# Designing a minibinder against a DUF600 family protein

The target is a DUF600 family protein from unclassified Betaproteobacteria.

Target sequence: MQGAAAEADSAGVKAIEAIFACVAQGLPEGWQRAWVVVTEMSGTGKERTFEGRFTLSLEAAGDKRWDFVPCNARSVAEGVYGLNDFLEPEKRNWKVATLLFTPNGRFELKYDYTR

Starting binder sequence: SEEDEENWEDYYKGPPPARFLRILLMQYEEKIEEVAEELKKNPGNERLRERYRRLVRHYRRTLKYYREAKRREEEERRRREEEEEEEQ

The predicted pose of the binder on its target:
Amino acid sequence: MQGAAAEADSAGVKAIEAIFACVAQGLPEGWQRAWVVVTEMSGTGKERTFEGRFTLSLEAAGDKRWDFVPCNARSVAEGVYGLNDFLEPEKRNWKVATLLFTPNGRFELKYDYTR
Amino acid sequence: SEEDEENWEDYYKGPPPARFLRILLMQYEEKIEEVAEELKKNPGNERLRERYRRLVRHYRRTLKYYREAKRREEEERRRREEEEEEEQ
Repeated sequence: MQGAAAEADSAGVKAIEAIFACVAQGLPEGWQRAWVVVTEMSGTGKERTFEGRFTLSLEAAGDKRWDFVPCNARSVAEGVYGLNDFLEPEKRNWKVATLLFTPNGRFELKYDYTR
Repeated sequence: SEEDEENWEDYYKGPPPARFLRILLMQYEEKIEEVAEELKKNPGNERLRERYRRLVRHYRRTLKYYREAKRREEEERRRREEEEEEEQ
């Protein structure tokens, strides 16, 4: 239950940590923002398919973005999908999930439900 | 049909976990060691020296964040222990 602020060692934060460990292996020195964007492609209610895209910026503003490759792109996309375990069931039908990392160790996770 | 743009910051509102910063520190340490070995082989390579300087700069900044995160986590642990003792 995540009614209050989550603990730093909660299962959800640990799952995001595992994603970050893989993402960080693909980042150049000097990175300022790293995005993992997982988009629903198509699928049935039992199995949905997802595509991951990985971009970074060397600027804090994030205006210029470049593609990069994490340690394992499929594992990262699957990891982001697995974060659904921490969502209410009715909120799991998102179309785009965006996970943002910054070099001070912060992360942000946003869901988009529109196509 | 509803757009759910932000429930992002409610999931975890604490400061950056030290574990995230440790991941970065380990990577910078490895890269710094690699560049140092290449500099031994090519001591006049100015590109390598500039890269080494950049890596050390990033490492030091990350280490500062890490120390701040560790201090915060230590303070929280001590507060919890004191509260538990007061309840006894």

Nothing here rests on binding measurements; every structure and outcome is a prediction.

## Trial 1: Q27->R

What happens when a glutamine in the binder's first helix becomes arginine? Predicted binding is improved. Q27 rests against target A24, whereas R27 lies along target Q25 and hydrogen-bonds to its backbone. Arginine's length and hydrogen-bond donors probably help it reach that carbonyl. This design becomes the parent, the best so far, on which further replacements are made.

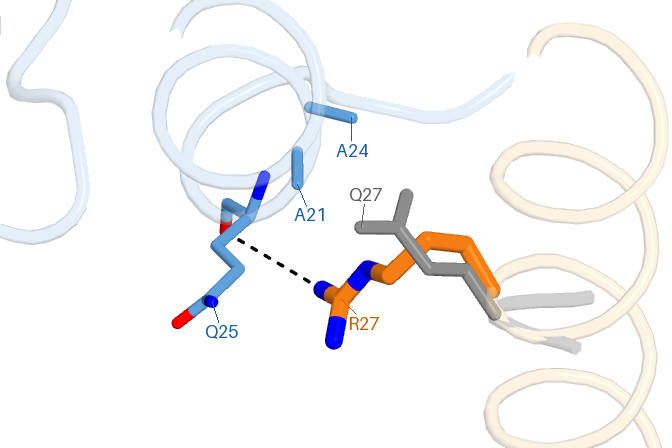
Q27->R near target A21, A24 and Q25, with the old side chain gray, the new one orange and target residues blue. Each close-up shows one of several predicted models, with close polar atoms joined by dashes; only those that persist from model to model count as bonds in the text.

## Trial 2: F20->Q

How does glutamine compare with phenylalanine earlier in that helix? Predicted affinity is far lower. The binder's F20 sits among target V13, I16, E17, F20 and F107, a mostly hydrophobic patch, while the variant cannot be placed reliably. A polar amide is probably a poor match for this surface. The parent stays.

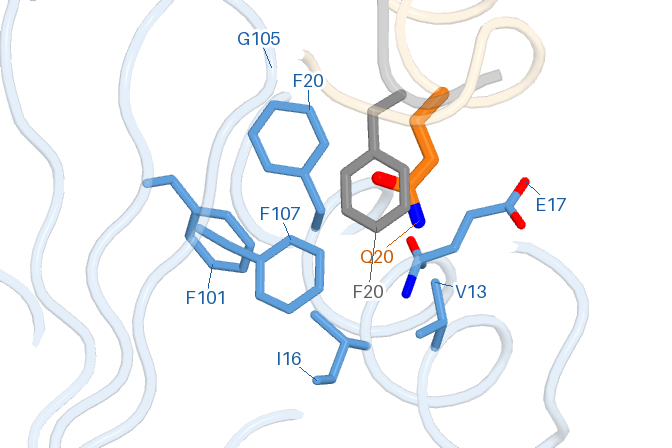
F20->Q overlaid on the parent's pose, with target V13, I16, F20 and F107.

## Trial 3: W8->Y + E9->Q + I23->A

What about a smaller ring in an early loop, a neutral strand residue and an alanine in the first helix? Predicted binding is greatly reduced, and the parent is kept. In the parent, W8 leans on target K110, E9 makes only glancing contacts, and I23 covers target F20 and A21. The variant has no dependable placement. Lost hydrophobic cover at position 23 is plausible, but the three effects cannot be separated.

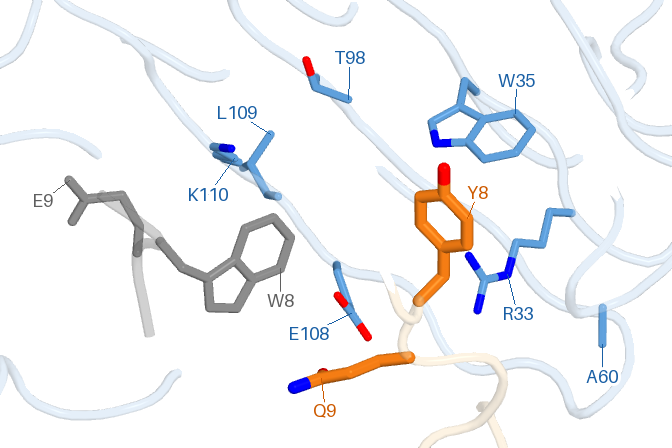
W8->Y + E9->Q overlaid on the parent's pose, with target E108, L109 and K110.

## Trial 4: D10->Y + L21->Q + I23->K

Suppose the strand takes a tyrosine while two first-helix residues turn polar? Predicted affinity decreases sharply, so the parent stands. Binder D10 only grazes target Q2, but L21 lies against target N104 and G105, and I23 against target F20 and A21. No trustworthy arrangement emerges for the variant. Removing nonpolar surface from the helix may be responsible, though no replacement is tested alone.

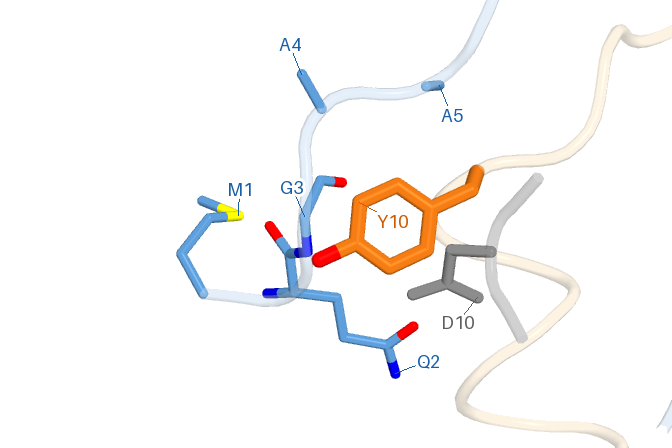
D10->Y overlaid on the parent's pose, with target M1 through A5.

## Trial 5: P16->L

What does leucine do in place of a proline in the loop before the first helix? The variant is expected to be a much weaker binder and is dropped. P16 contacts target N104, G105 and R106. L16 instead meets F101, G105 and F107, with a backbone hydrogen bond to G105.

Elsewhere, binder Y12 gains a backbone bond to target L109 but leaves V13, while binder Y11 and F20 lose target I16 and F107, respectively. Proline restricts the backbone, so it may hold the loop in a shape that suits its neighbors. New local contacts need not add up to a better interface.

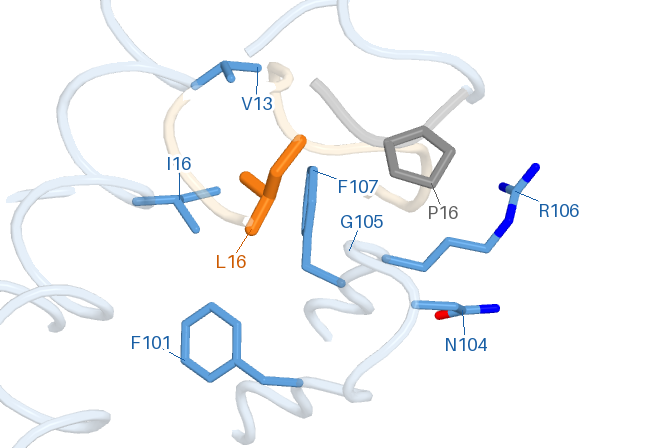
P16->L with target F101, N104, G105, R106 and F107.

## Trial 6: Y12->E

How does the design respond when a strand tyrosine becomes glutamate? Predicted binding is strongly reduced, and Y12 stays. Its ring lies against target A6, A8, V13 and F107; with glutamate, the binder's position is uncertain. These nonpolar neighbors probably offer a carboxylate little in return for the water it would shed.

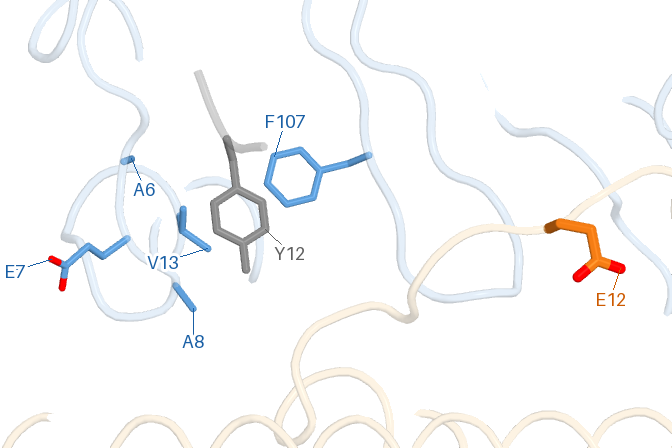
Y12->E overlaid on the parent's pose, with target A6, A8, V13 and F107.

## Trial 7: W8->F + Y12->K + E50->A

And a positive charge there, with phenylalanine in the early loop and alanine in the second helix? Predicted affinity is again far lower, leaving the parent in place. The variant cannot be positioned with confidence. In the parent, W8 contacts target K110 and E50 has no lasting partner. The result fits a preference for an uncharged ring at position 12, although the other replacements may contribute.

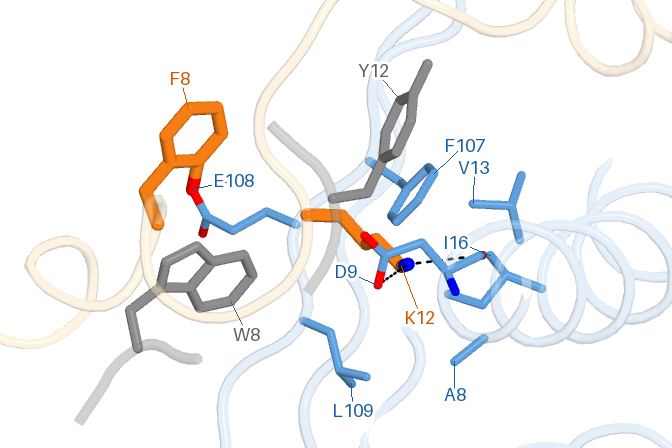
W8->F + Y12->K with target V13, F107, E108 and L109.

## Trial 8: P17->Q + F20->L + H58->Y

What comes of a loop glutamine, a first-helix leucine and a second-helix tyrosine together? Predicted affinity increases greatly. P17 only skims the target, whereas Q17 settles against V13 and F107 and forms a backbone hydrogen bond with G105. L20 occupies much the same patch as the phenylalanine, giving up target V13 and adding F101 and G105. Y58 lies against target E29 and G30, without the histidine's hydrogen bond to G30.

Nearby, binder Y12 and G14 gain backbone hydrogen bonds to target L109 and R106, and binder K13 meets target E108, although Y11, Y12 and P16 lose some packing. Perhaps the freer loop and smaller hydrophobic side chain let this stretch seat better. No replacement can take sole credit, and all three enter the new parent.

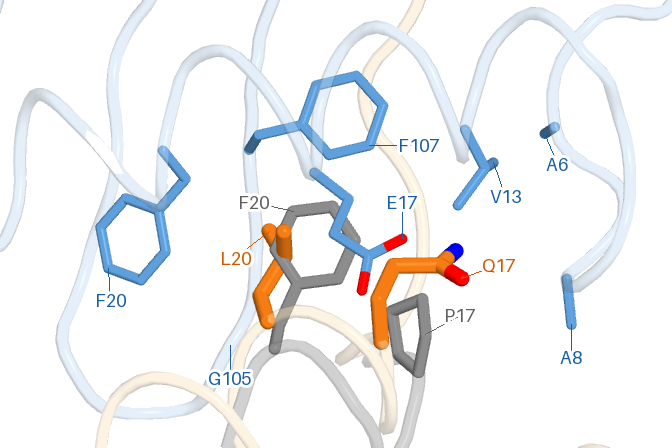
P17->Q + F20->L with target V13, E17, F20, G105 and F107.

## Trial 9: L24->W + R27->I + L55->H

What if the first helix takes tryptophan and isoleucine, and the second histidine? Predicted binding is reduced, and the parent remains. L24 nestles among target F20, W31 and P103; W24 keeps W31 but otherwise meets A24 and L27. I27 touches target A24 without the arginine's hydrogen bond, which in this parent goes to the A24 backbone. H55 stays against target E29, as L55 does, but binder R51 loses its salt bridge there. Either the altered packing or the lost polar bonds could explain the decline.

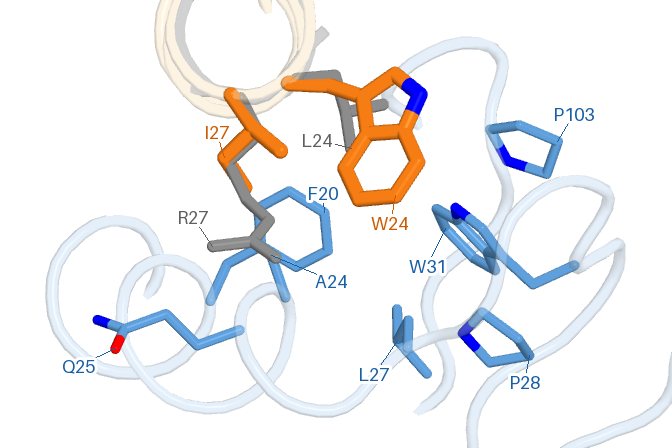
L24->W + R27->I with target F20, A24, Q25, L27, W31 and P103.

## Trial 10: Y11->H + R19->N + Y58->L

How do a strand histidine, a first-helix asparagine and a second-helix leucine fare? Predicted binding is essentially unchanged, so none is adopted. R19 forms salt bridges with target D9 and E17 but also sits near the positive K14. N19 simply hydrogen-bonds to E17, so lost attraction and relieved repulsion may offset each other. H11 trades a faint contact with target L109 for packing against K110, and L58 retains target E29 but not G30.

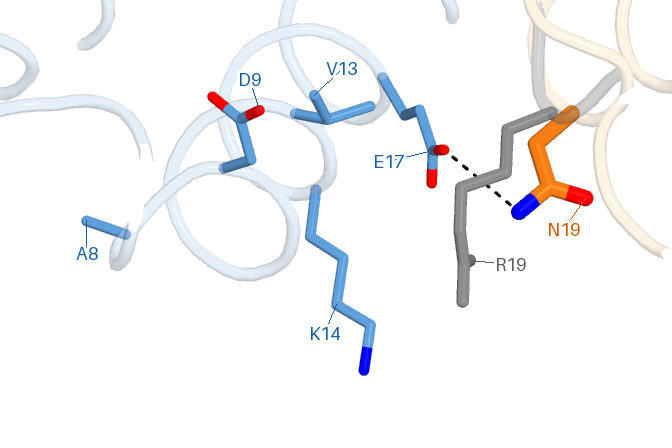
R19->N with target D9, K14 and E17.

## Trial 11: R80->Q

What follows from neutralizing an arginine late in the second helix? Predicted affinity is about the same. R80 forms a salt bridge with target E7, while Q80 finds no consistent partner. That ion pair apparently adds little, perhaps because water competes for it. The parent keeps R80.

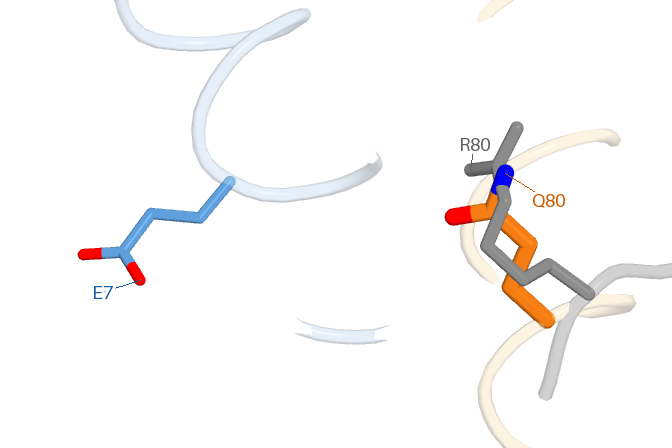
R80->Q with target E7.

## Trial 12: P16->L + V56->I + R80->Y

How does the loop leucine behave in the current parent, alongside two second-helix replacements? This variant is expected to be a weaker binder and is set aside. The binder shifts, and position 16 moves from target R106 to V13, I16 and F107. Binder Q17 gains a hydrogen bond to target N104, but Y12 and G14 lose theirs to the target strand. Position 56 has no steady contact either way, and Y80 gives up the bridge to target E7. Given trials 5 and 11, losing the proline is the likeliest cause.

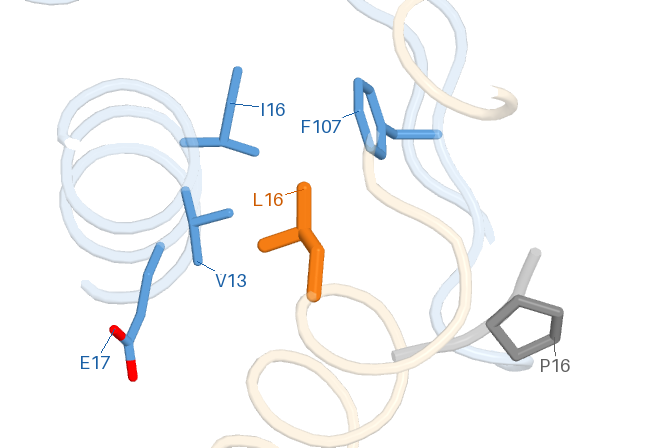
P16->L with target V13, I16, E17 and F107, the parent overlaid on the variant's pose.

## Trial 13: E9->A

What is the effect of trimming a strand glutamate to alanine? Predicted binding is about unchanged. E9 brushes target K91 and Y111, while A9 makes a backbone hydrogen bond with Y111. The contacts do not explain why this brings no gain. The parent is retained.

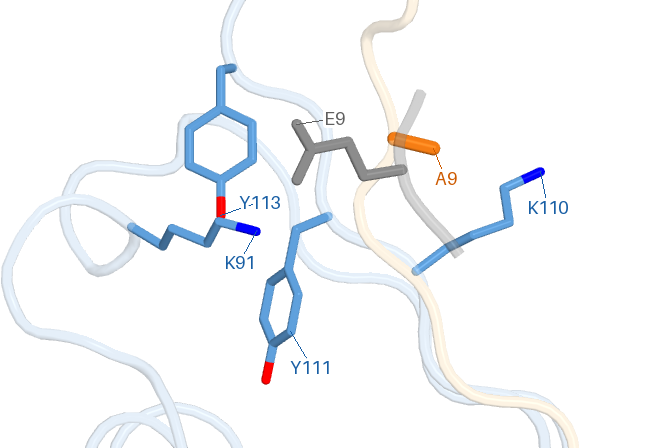
E9->A with target K91, K110, Y111 and Y113.

## Trial 14: Y58->R

Where does arginine at this second-helix position lead? Predicted affinity holds roughly level, and Y58 stays. The tyrosine contacts target E29 and G30; R58 touches only E29, and binder R54 loses its salt bridge to that residue. With R51 and R54 already there, another positive charge may be redundant.

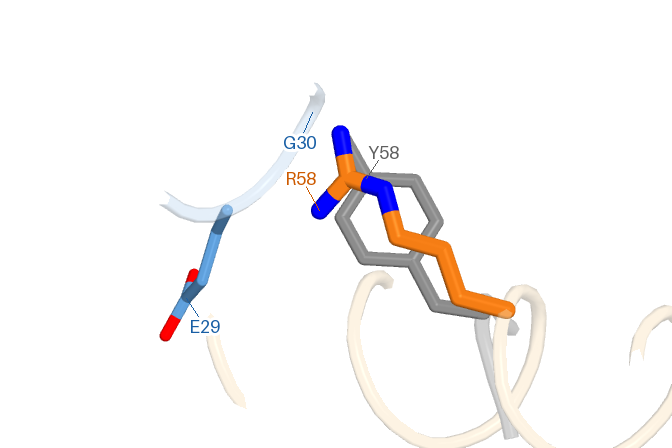
Y58->R with target E29 and G30.

## Trial 15: E9->V

What about valine in place of the strand glutamate? There is no clear change in predicted binding, and the parent stands. Faint contacts with target K91 and Y111 give way to a faint one with Y113, suggesting that this side chain is peripheral.

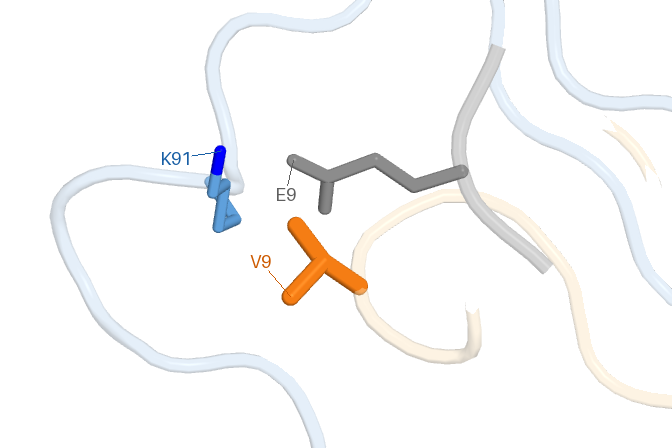
E9->V with target K91, the parent overlaid on the variant's pose.

## Trial 16: W8->F + R19->H + K31->Y

What results from phenylalanine in the early loop, plus histidine and tyrosine in the first helix? Predicted affinity decreases, and the replacements are discarded. F8 loses the tryptophan's contact with target K110. H19 rests on target V13 and E17 without the arginine's salt bridges, while Y31 presses against target E29, which K31 hardly reaches. Binder E9 gains a salt bridge to target K110, but binder R27 loses its hydrogen bond to target A24. The cost cannot be assigned to one replacement.

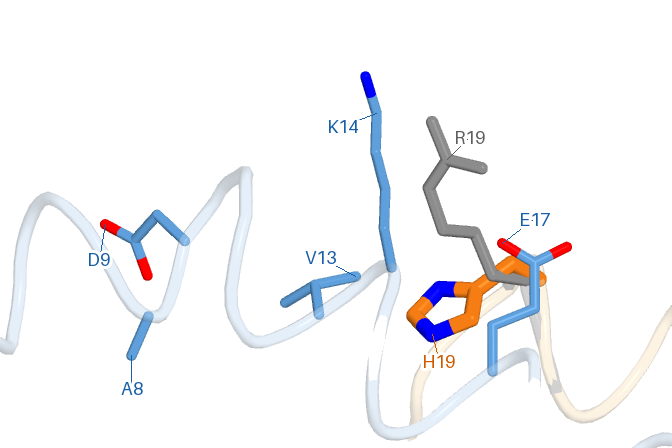
R19->H with target D9, V13, K14 and E17.

## The final design

The best design comes from trial 8 and carries P17->Q + F20->L + Q27->R + H58->Y. Its predicted affinity is far higher than that of the starting design.

Final sequence: SEEDEENWEDYYKGPPQARLLRILLMRYEEKIEEVAEELKKNPGNERLRERYRRLVRYYRRTLKYYREAKRREEEERRRREEEEEEEQ

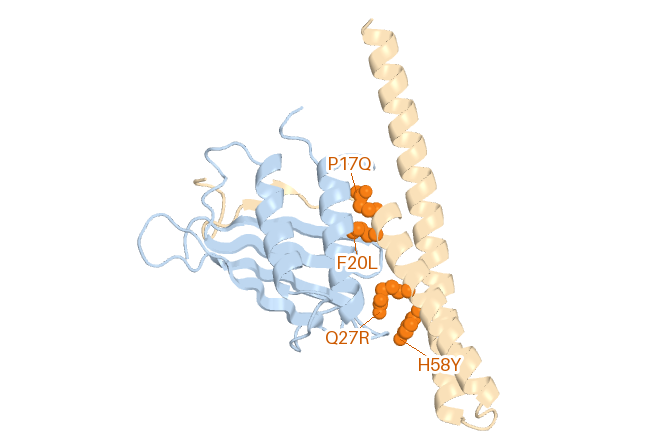
The final complex, with the target pale blue, the binder pale orange and side chains that differ from the start as orange spheres.

## What this target wants from a binder

The predictions favor a nonpolar helix face, with binder L20, L21, I23 and L24 covering the region around target I16, F20, W31, G105 and F107. They also favor tyrosine at binder position 12 and proline at 16, in a stretch whose backbone hydrogen-bonds to target G105, R106 and L109. Arginine at 27, reaching the target backbone, is the only replacement shown to help alone; Q17, L20 and Y58 are favored as a set.

Binder R19, R51 and R54 pair with acidic target residues, but an extra arginine at 58 adds nothing evident, and positions 9 and 80 tolerate the single replacements tried. The predictions argue against glutamine at 20, a charge at 12 and leucine at 16. Less certainly, since the evidence comes from combinations, they also disfavor a polar residue at 21, a small or charged one at 23, and extra bulk at 24.